# Nanobody variants against the AroM protein from a Gemmatimonadota bacterium

Target, AroM (possibly a single domain): MNLSLAILTIGQTPRNDILPELTRWLPDTIQVQEFGALDGQPEEVIERLRPEASEHRLVTRLGDGRQAVVRKSWIARRLQDMLDGIDPRDYLAVVLLCTGEFPDLHFGGLFVDAQHLVDHGTHAICAGANRIGVLLPLIEQSQEFHYKTRSDQELRFAAASPYEGDELAGAAQALSDCDVIVMHCMGYTEAQRTSLAALTGKPVLLARRLVGAGIAQIV

Starting nanobody (VHH): QVQLVETGGGLVQPGGSLRLSCAASGFTDINTWMGWARQVPGKGLEWVSRIYFFGLTKYQDSVKGRFTISRDNAKSTVYLQMNSLKPEDTAVYYCAKKDYEDLEPRILWGQGTQVTVSS

The two are predicted to dock like this:
Amino acid sequence: MNLSLAILTIGQTPRNDILPELTRWLPDTIQVQEFGALDGQPEEVIERLRPEASEHRLVTRLGDGRQAVVRKSWIARRLQDMLDGIDPRDYLAVVLLCTGEFPDLHFGGLFVDAQHLVDHGTHAICAGANRIGVLLPLIEQSQEFHYKTRSDQELRFAAASPYEGDELAGAAQALSDCDVIVMHCMGYTEAQRTSLAALTGKPVLLARRLVGAGIAQIV
Amino acid sequence: QVQLVETGGGLVQPGGSLRLSCAASGFTDINTWMGWARQVPGKGLEWVSRIYFFGLTKYQDSVKGRFTISRDNAKSTVYLQMNSLKPEDTAVYYCAKKDYEDLEPRILWGQGTQVTVSS
């Protein structure tokens, strides 16, 4: 059995902000190798990746901790380049740490898409709720959020960057009348989850918890 | 601006060996591949081998076991060790690198080096 996982991020590695919270669910014997879509990219290239208003976008963390907002189409091509360079025999699985949808990616081994884990887990947990709050890094990302509601279910969206600013209190107020709140980005932390739960008094799902618990099933 | 310069081609007898080198100038992206393609006389361009930054190598079936691709990241250079050469390996060999120009993907090509396997 391979004792290694490949972790792909859309930003830059190492993700010291995510991996400790993610890997607490894994046996100590599991080795993790990180790959970042923006690894090795000069700052001037990253700045040119900013999307036009009509383009799909992603939010990620750079190696120095700053937020970057980048064109999804470029990242998607880059992720496929990285997958083409990974030997499936070296890893138990490749895990993509992003809640963005990348339907055209392919890999010759087991590929675990955090978006699928989070969305299916969210759907299962929230099935009985009437009003579901969804917190996203950027409000424009609500156009890509996938959830099939019942006819009597409602989605509410709010935005707060997991990386910059202090917008969480405003988002908490906007979502305070929801039955359950979903923090739909791998960038949101356990501390931020705790704060949002305290501010709203509501159950809060954290994407990285769903992913960590899900990956733990196969190691 | 990245440029690719091949060296090491030449004339060799069947069963012989050659080592091709391709030096890249400029920044080397850790998430791309470098490799070799060849233009066999009377045929189209065909891939020979690729090496990814993280070590994965790929080979055309006809050269597996005979050719070995490797790299030296400190010198920004990729190598193709060609052993047990056959007349059908005669071709112009081109170094290739995947890169991005103005944020668009592209393949950079070298100028090519002739390999001739003949008695």
């Amino acid at each position: 059995m391979n004792l290694s996982l490949a972790i792909l991020t859309i930003g830059q590695t190492p993700r010291n902000d995510i991996l400790p919270e993610l890997t607490r669910w894994l046996p100590d014997t599991i080795q993790v190798q990180e790959f970042g879509a923006l690894d090795g990219q000069p700052e001037e290239v990253i700045e040119r990746l900013r999307p036009e208003a009509s383009e799909h976008r992603l939010v990620t963390r750079l190696g120095d901790g700053r937020q970057a907002v980048v064109r999804k189409s470029w990242i998607a091509r880059r992720l496929q380049d990285m997958l083409d360079g990974i030997d499936p025999r070296d890893y138990l699985a490749v895990v993509l740490l992003c809640t963005g949808e990348f339907p055209d990616l392919h890999f010759g081994g087991l590929f675990v898409d955090a978006q699928h884990l989070v969305d299916h887990g969210t759907h299962a947990i929230c099935a009985g709720a009437n009003r579901i709050g969804v917190l996203l890094p950027l409000i424009e990302q609500s156009q890509e959020f996938h959830y099939k509601t019942r006819s009597d279910q409602e989605l509410r969206f709010a935005a707060a960057s997991p990386y910059e600013g202090d917008e969480l209190a405003g988002a908490a107020q906007a979502l305070s009348d929801c039955d359950v709140i979903v923090m739909h980005c791998m960038g949101y932390t356990e501390a931020q989850r705790t704060s949002l739960a305290a501010l709203t008094g509501k159950p809060v799902l954290l994407a990285r918890r769903l992913v960590g618990a899900g990956i733990a099933q196969i190691v | 601006q990245v440029q690719l310069v091949e060296t090491g081609g030449g004339l060799v007898q069947p069963g012989g060996s050659l080592r091709l080198s391709c030096a890249a100038s400029g920044f080397t992206d850790i998430n791309t591949w470098m490799g070799w393609a060849r233009q066999v006389p009377g045929k189209g361009l065909e891939w020979v081998s690729r090496i990814y930054f993280f070590g994965l190598t790929k080979y055309q079936d006809s050269v597996k076991g005979r050719f070995t691709i490797s790299r030296d990241n400190a010198k920004s250079t990729v190598y193709l060790q060609m052993n047990s050469l056959k007349p059908e390996d005669t071709a112009v060999y081109y170094c290739a690198k995947k890169d991005y120009e103005d944020l668009e993907p592209r393949i950079l090509w070298g100028q090519g080096t002739q390999v001739t396997v003949s008695s």

The site centred on a helical stretch of AroM from Trp74 to Gly85. Around it lay the target's strand residues Phe35 and Arg71, a loop from Asp39 to Pro42, and another helix bearing Arg48 and Leu49. Numbering is sequential along each chain and follows no antibody scheme.

All structures and binding outcomes here were computed, not measured. Each variant was built on the baseline, meaning the best design up to that point.

## D29E/N31F/K98H

In CDR1, Asp29 hydrogen-bonded to target Gln41 and formed a salt bridge with Arg78, while Asn31 contacted target Gly36 and Arg78. CDR3's Lys98 paired with target Asp81.

The predicted interface became neither stronger nor weaker, so the baseline stayed. Glu29 and Phe31 held no steady contacts, and His98 only grazed target Asp81. The contacts do not explain why these losses cost so little.

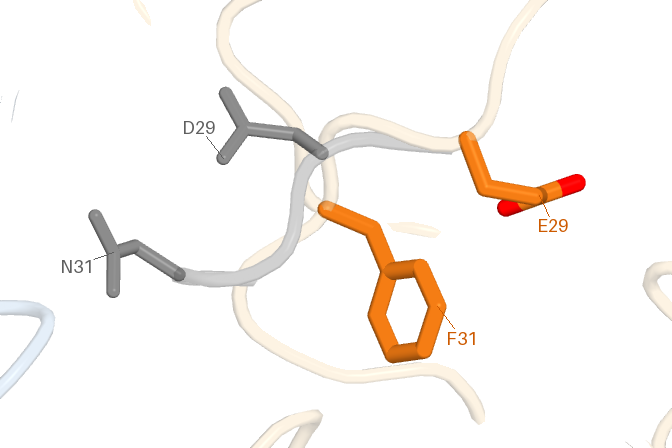
N31F and D29E, with the old binder laid onto the new pose, old side chains gray and new ones orange; target residues, blue elsewhere, are too distant to be drawn. The close-ups each come from a single predicted structure, whose polar contacts are dashed; the text follows the consensus of the predictions, so the two can differ.

## F54W/K58H/L103W

In CDR2, Phe54 rested against target Phe35, and Lys58 brushed target Asp84. CDR3's Leu103 lay on target Arg48 and Leu49, with a backbone hydrogen bond to Trp74.

This variant looked like a worse binder than the baseline in the prediction. It had no reliable pose from which to read contacts. Either tryptophan may have been too bulky.

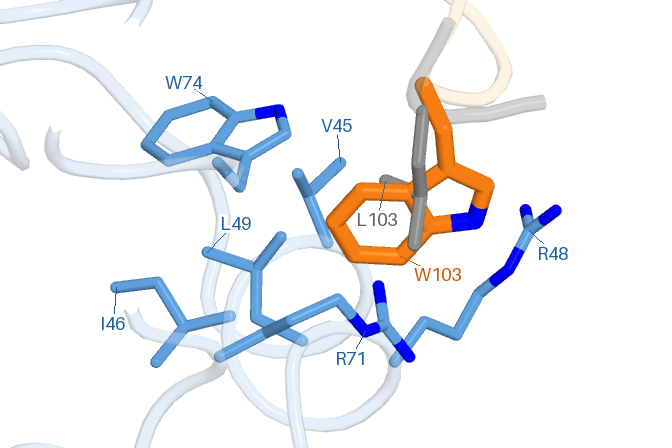
L103W among target Val45, Arg48, Leu49, Arg71 and Trp74.

## F54W/L56D/Y100Q

Binder Phe54 touched target Phe35, and nearby Leu56 covered target Gly85 and Asp87. CDR3's Tyr100 sat against target Trp74 and Arg78 and hydrogen-bonded to Asp81.

Versus the baseline, the variant was predicted to bind worse, and its placement was uncertain. Losing the tyrosine ring or putting a carboxylate near target Asp87 could have hurt, as could the larger Trp54.

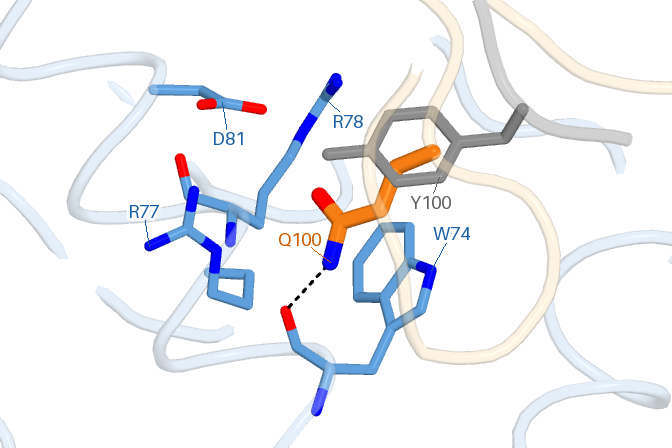
Y100Q beside target Trp74, Arg77, Arg78 and Asp81.

## Y52F/F54G

CDR2's Tyr52 lay over target Asp84 and Gly85, while Phe54 met target Phe35.

Under these mutations, the modelled interface became weaker, with no dependable pose. Glycine leaves no side chain to cover Phe35, which is a plausible cause, although the lost tyrosine hydroxyl may also have mattered.

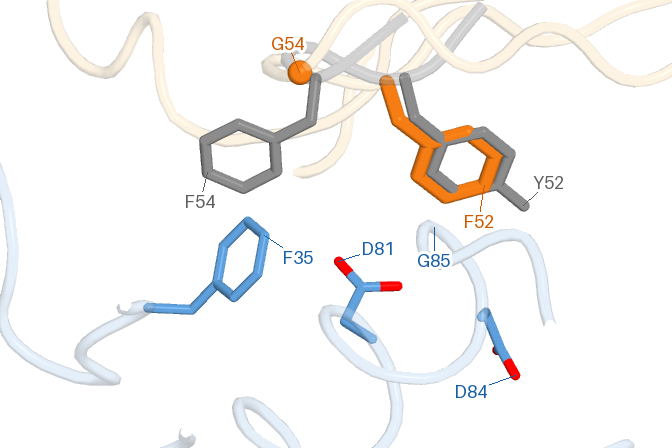
Y52F and F54G with target Phe35, Asp81, Asp84 and Gly85.

## D29Y/K98N/Y100Q

Binder Asp29 and Lys98 formed salt bridges to target Arg78 and Asp81, respectively, and binder Tyr100 contacted both of those partners.

The variant came out as a worse predicted binder than the baseline and could not be placed with confidence. Mutating positions 29 and 98 had been tolerated earlier, so suspicion fell on Y100Q, though it was never tested alone.

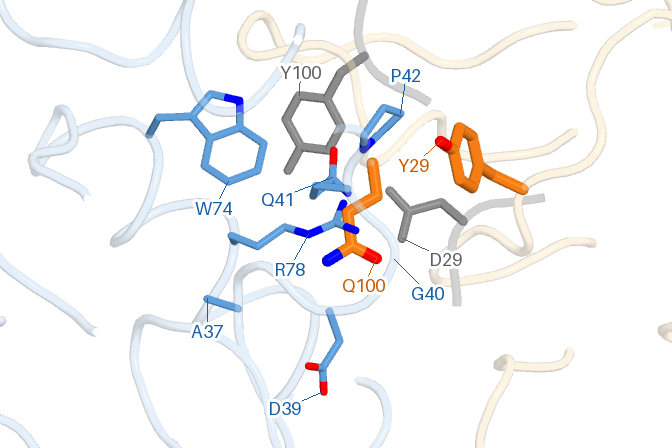
Y100Q and D29Y laid onto the earlier design's pose, near target Asp39, Gln41, Trp74 and Arg78.

## F27I/I30F

These CDR1 residues were peripheral: Phe27 just reached target Gly40, and Ile30 skimmed target Asp39.

Compared with the baseline, predicted binding was worse, and no convincing pose emerged. Such light contacts hardly explain that result. The mutations may have altered the shape of CDR1 itself.

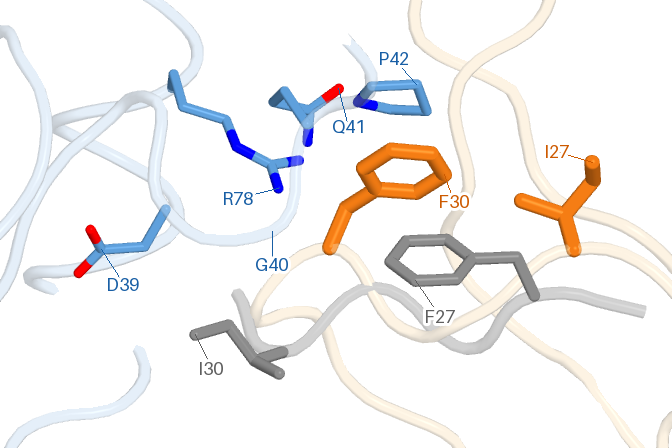
I30F and F27I laid onto the earlier design's pose, beside target Asp39 through Pro42 and Arg78.

## Y52L/K98P

Binder Tyr52 covered target Asp84 and Gly85, and binder Lys98 made its salt bridge to target Asp81.

With this pair, the predicted interface became stronger, and the variant became the baseline. Leu52 kept the contact with target Gly85, while Pro98 only brushed target Arg77 and Asp81. The pose shifted, bringing binder Trp33 onto target Asp81 and binder Phe53 onto target Arg78 and Asp81. Meanwhile, binder Leu56 left target Asp87, and binder Leu103 left target Arg48 and Leu49.

Proline restricts the backbone and is much shorter than lysine, so it may have stiffened CDR3 or let the aromatic residues approach the helix. This variant did not separate the two mutations.

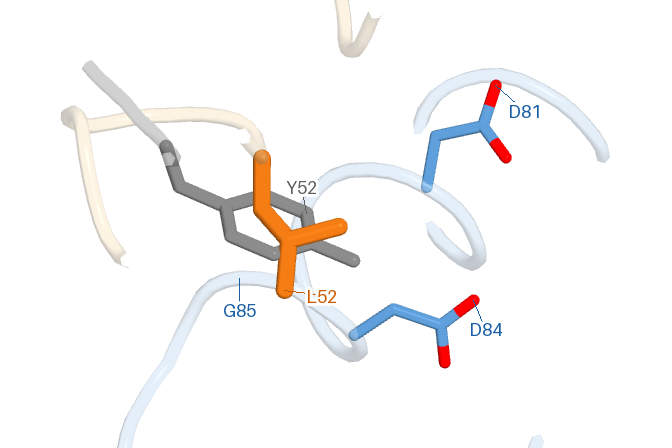
Y52L next to target Asp81, Asp84 and Gly85.

## D29L/L52I/F53Y

Binder Asp29 still engaged target Gln41 and Arg78. In CDR2, Leu52 touched target Gly85, and Phe53 nestled against target Arg78, Asp81 and Met82.

In the prediction, this looked like a far worse binder than the baseline, without a trustworthy pose. The extra hydroxyl at 53 or the branching at 52 might have spoiled the fit to the helix, and leucine at 29 could not make aspartate's polar contacts.

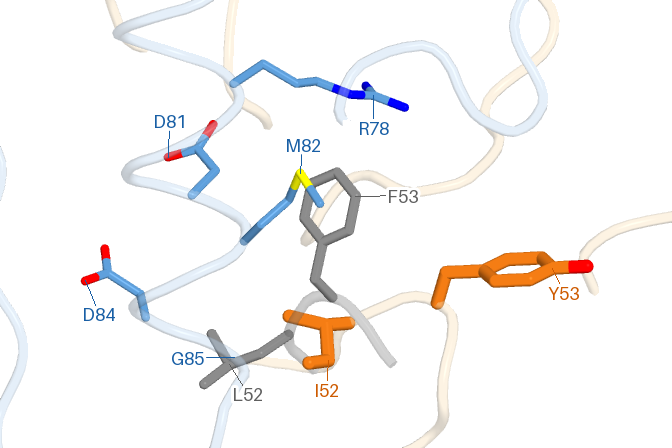
F53Y and L52I laid onto the earlier design's pose, with target Arg78, Asp81, Met82 and Gly85.

## F27L/P98T/D99W

Binder Phe27 now leaned on target Val45. In CDR3, Pro98 lightly touched target Arg77 and Asp81, and Asp99 had no persistent contact.

Versus the baseline, the variant was expected to bind far worse, and its pose was unresolved. Positions 98 and 99 had little contact to lose, so a changed CDR3 conformation is one possible cause, and poorer packing at 27 is another.

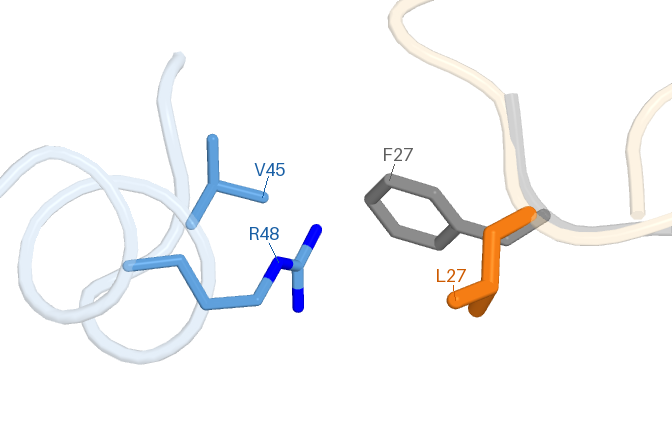
F27L laid onto the earlier design's pose, near target Val45 and Arg48.

## L52D/R106T

Binder Leu52 rested on target Gly85, and CDR3's Arg106 made glancing contact with target Arg77.

Under these mutations, the computed interface became far weaker, with no clear placement. Asp52 would bring negative charge close to target Asp81 and Asp84, making repulsion a likely factor, though R106T may have contributed.

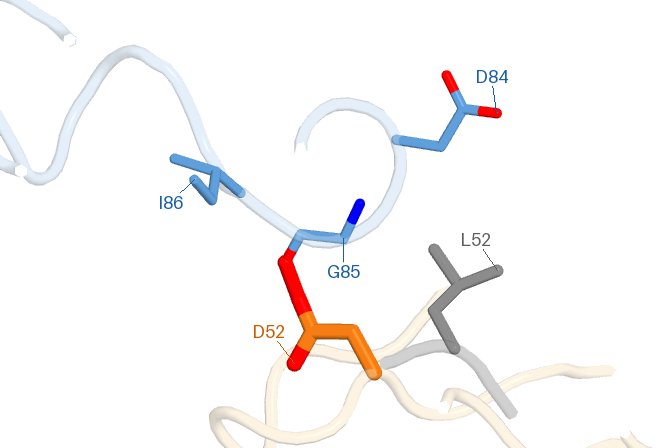
L52D beside target Asp84, Gly85 and Ile86.

## L52Y/L103P

In the baseline, binder Leu52 contacted target Gly85, and binder Leu103 lay against target Arg71.

The variant looked like a better binder in the prediction and was carried forward. The restored Tyr52 covered target Asp84 and Gly85, and Pro103 reached target Arg48 as well as Arg71. Binder Asn31 and Lys58 gained hydrogen bonds to target Arg78 and Asp84, respectively. Binder Leu56 regained target Asp87, although binder Phe53 lost its packing on the helix.

The broad ring and a stiffer CDR3 may both have helped. Tyrosine's return also suggested that the earlier gain owed more to K98P than to Y52L.

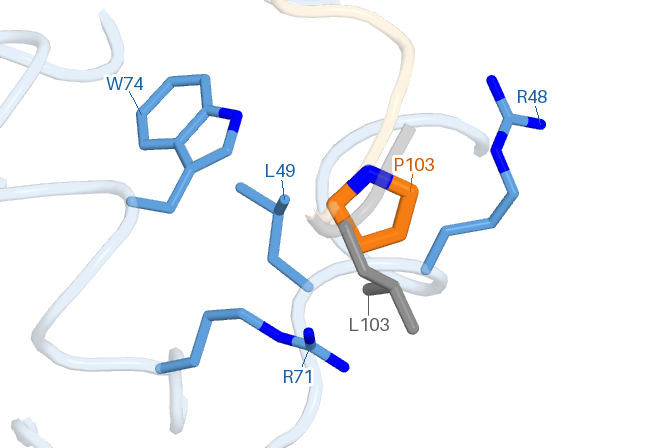
L103P with the old binder laid onto the new pose, among target Arg48, Leu49, Arg71 and Trp74.

## L56H/Y100D

Binder Leu56 lay on target Gly85 and Asp87. Binder Tyr100 was wedged among target Trp74, Arg77, Arg78 and Asp81, with hydrogen bonds to all but Arg78.

Relative to the baseline, predicted binding was far worse, and the pose was unreliable. Aspartate probably sacrificed the ring's packing while repelling target Asp81. That fits the setbacks involving Y100Q, although L56H cannot be cleared.

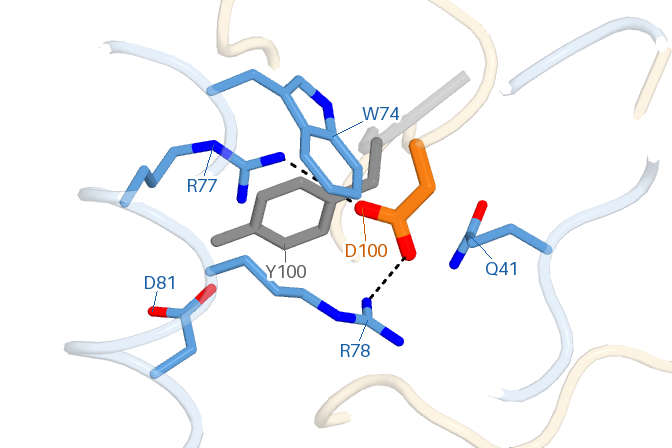
Y100D with target Gln41, Trp74, Arg77, Arg78 and Asp81.

## T32E/F54I/P98H

Binder Thr32 and Pro98 only grazed target Arg78 and Asp81, respectively, while binder Phe54 sat on target Phe35.

The modelled interface became far weaker, leaving no credible pose. Histidine at 98 had been tolerated in place of lysine, so any cost there more likely came from giving up proline. The new charge at 32 or the β-branched isoleucine at 54 could also have interfered.

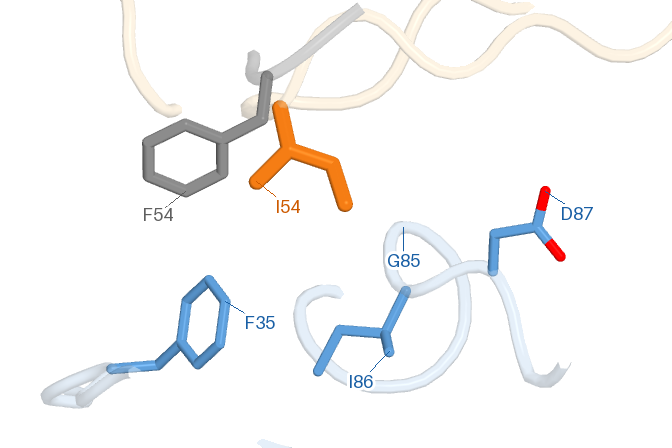
F54I laid onto the earlier design's pose, near target Phe35, Gly85, Ile86 and Asp87.

## I30P/F54L/L56R

Binder Ile30 had no steady contact at this stage. In CDR2, Phe54 touched target Phe35, and Leu56 touched target Gly85 and Asp87.

This variant was a better predicted binder than the baseline and replaced it. Pro30 also made no steady contact, and Leu54 stayed on target Phe35. Arg56 stretched along target Gly85, Ile86 and Asp87, hydrogen-bonding to the backbone of Asp84 and Ile86. Binder Phe53 gained packing against target Phe35 and Met82, while binder Asn31 and Lys58 lost their recently acquired hydrogen bonds.

Arginine plausibly suited this acidic helix end, where backbone carbonyls can accept hydrogen bonds, but its effect was not isolated.

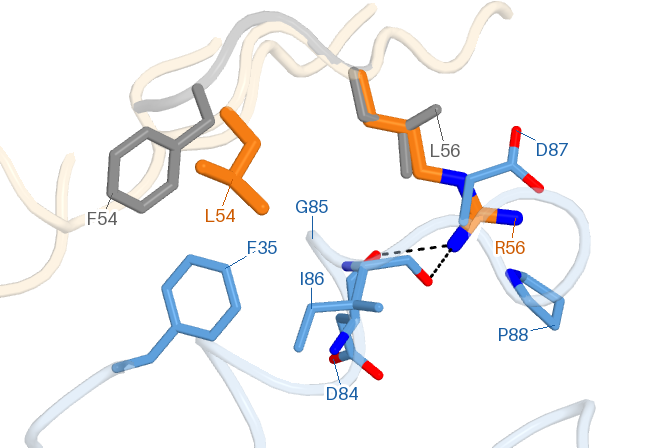
L56R and F54L with target Phe35 and Asp84 through Pro88.

## P103K/P105E

In CDR3, Pro103 rested on target Arg48 and Arg71. Pro105 lay against target Trp74 and Arg77, with a backbone hydrogen bond to the latter.

Versus the baseline, this variant was predicted to bind far worse. Lys103 formed salt bridges with target Glu52 and Glu55, and Glu105 paired with target Arg77. However, the pose shifted and most of the prolines' packing vanished. Binder Phe27 left target Pro42, binder Phe53 left target Phe35, and hydrogen bonds to the helix rearranged. The new charge pairs apparently could not repay the lost packing and loop rigidity.

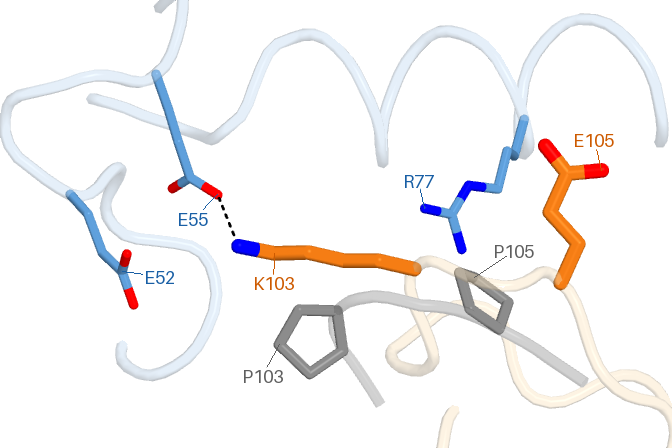
P103K and P105E with the old binder laid onto the new pose, beside target Glu52, Glu55 and Arg77.

## The final design

The best design was the I30P/F54L/L56R variant, which differed from the start by I30P/F54L/L56R/K98P/L103P. It was predicted to bind far better than the starting nanobody, with moderate confidence in its interface.

Final sequence: QVQLVETGGGLVQPGGSLRLSCAASGFTDPNTWMGWARQVPGKGLEWVSRIYFLGRTKYQDSVKGRFTISRDNAKSTVYLQMNSLKPEDTAVYYCAKPDYEDPEPRILWGQGTQVTVSS

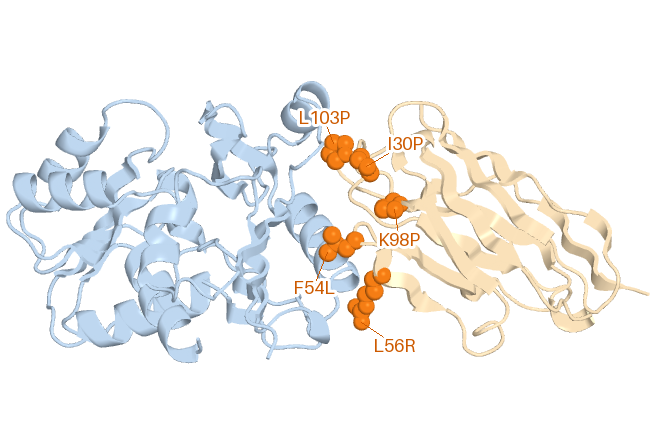
The whole final complex, with the target pale blue, the binder pale orange and side chains that differ from the start as orange spheres.

## What AroM wants from a binder

The predictions favored aromatic side chains along the target's Trp74 to Gly85 stretch: binder Tyr100 among Trp74, Arg77, Arg78 and Asp81, binder Trp33 on Asp81, and binder Tyr52 over Asp84 and Gly85. They also favored hydrophobic cover for target Phe35 from binder Phe53 and Leu54, and a long, positive hydrogen-bond donor at binder position 56.

In CDR3, prolines at 98, 103 and 105 were preferred, probably for loop shape as well as packing. Salt bridges from binder Asp29 and Glu104 to target Arg78 and Arg71 completed the interface, although Asp29 had been replaceable in one early variant.

Every variant combined mutations, so the warnings are inferences. The predictions argued against replacing binder Tyr100, placing acidic residues at 52 or 56, using glycine, tryptophan or isoleucine at 54, and trading CDR3 prolines for extra salt bridges.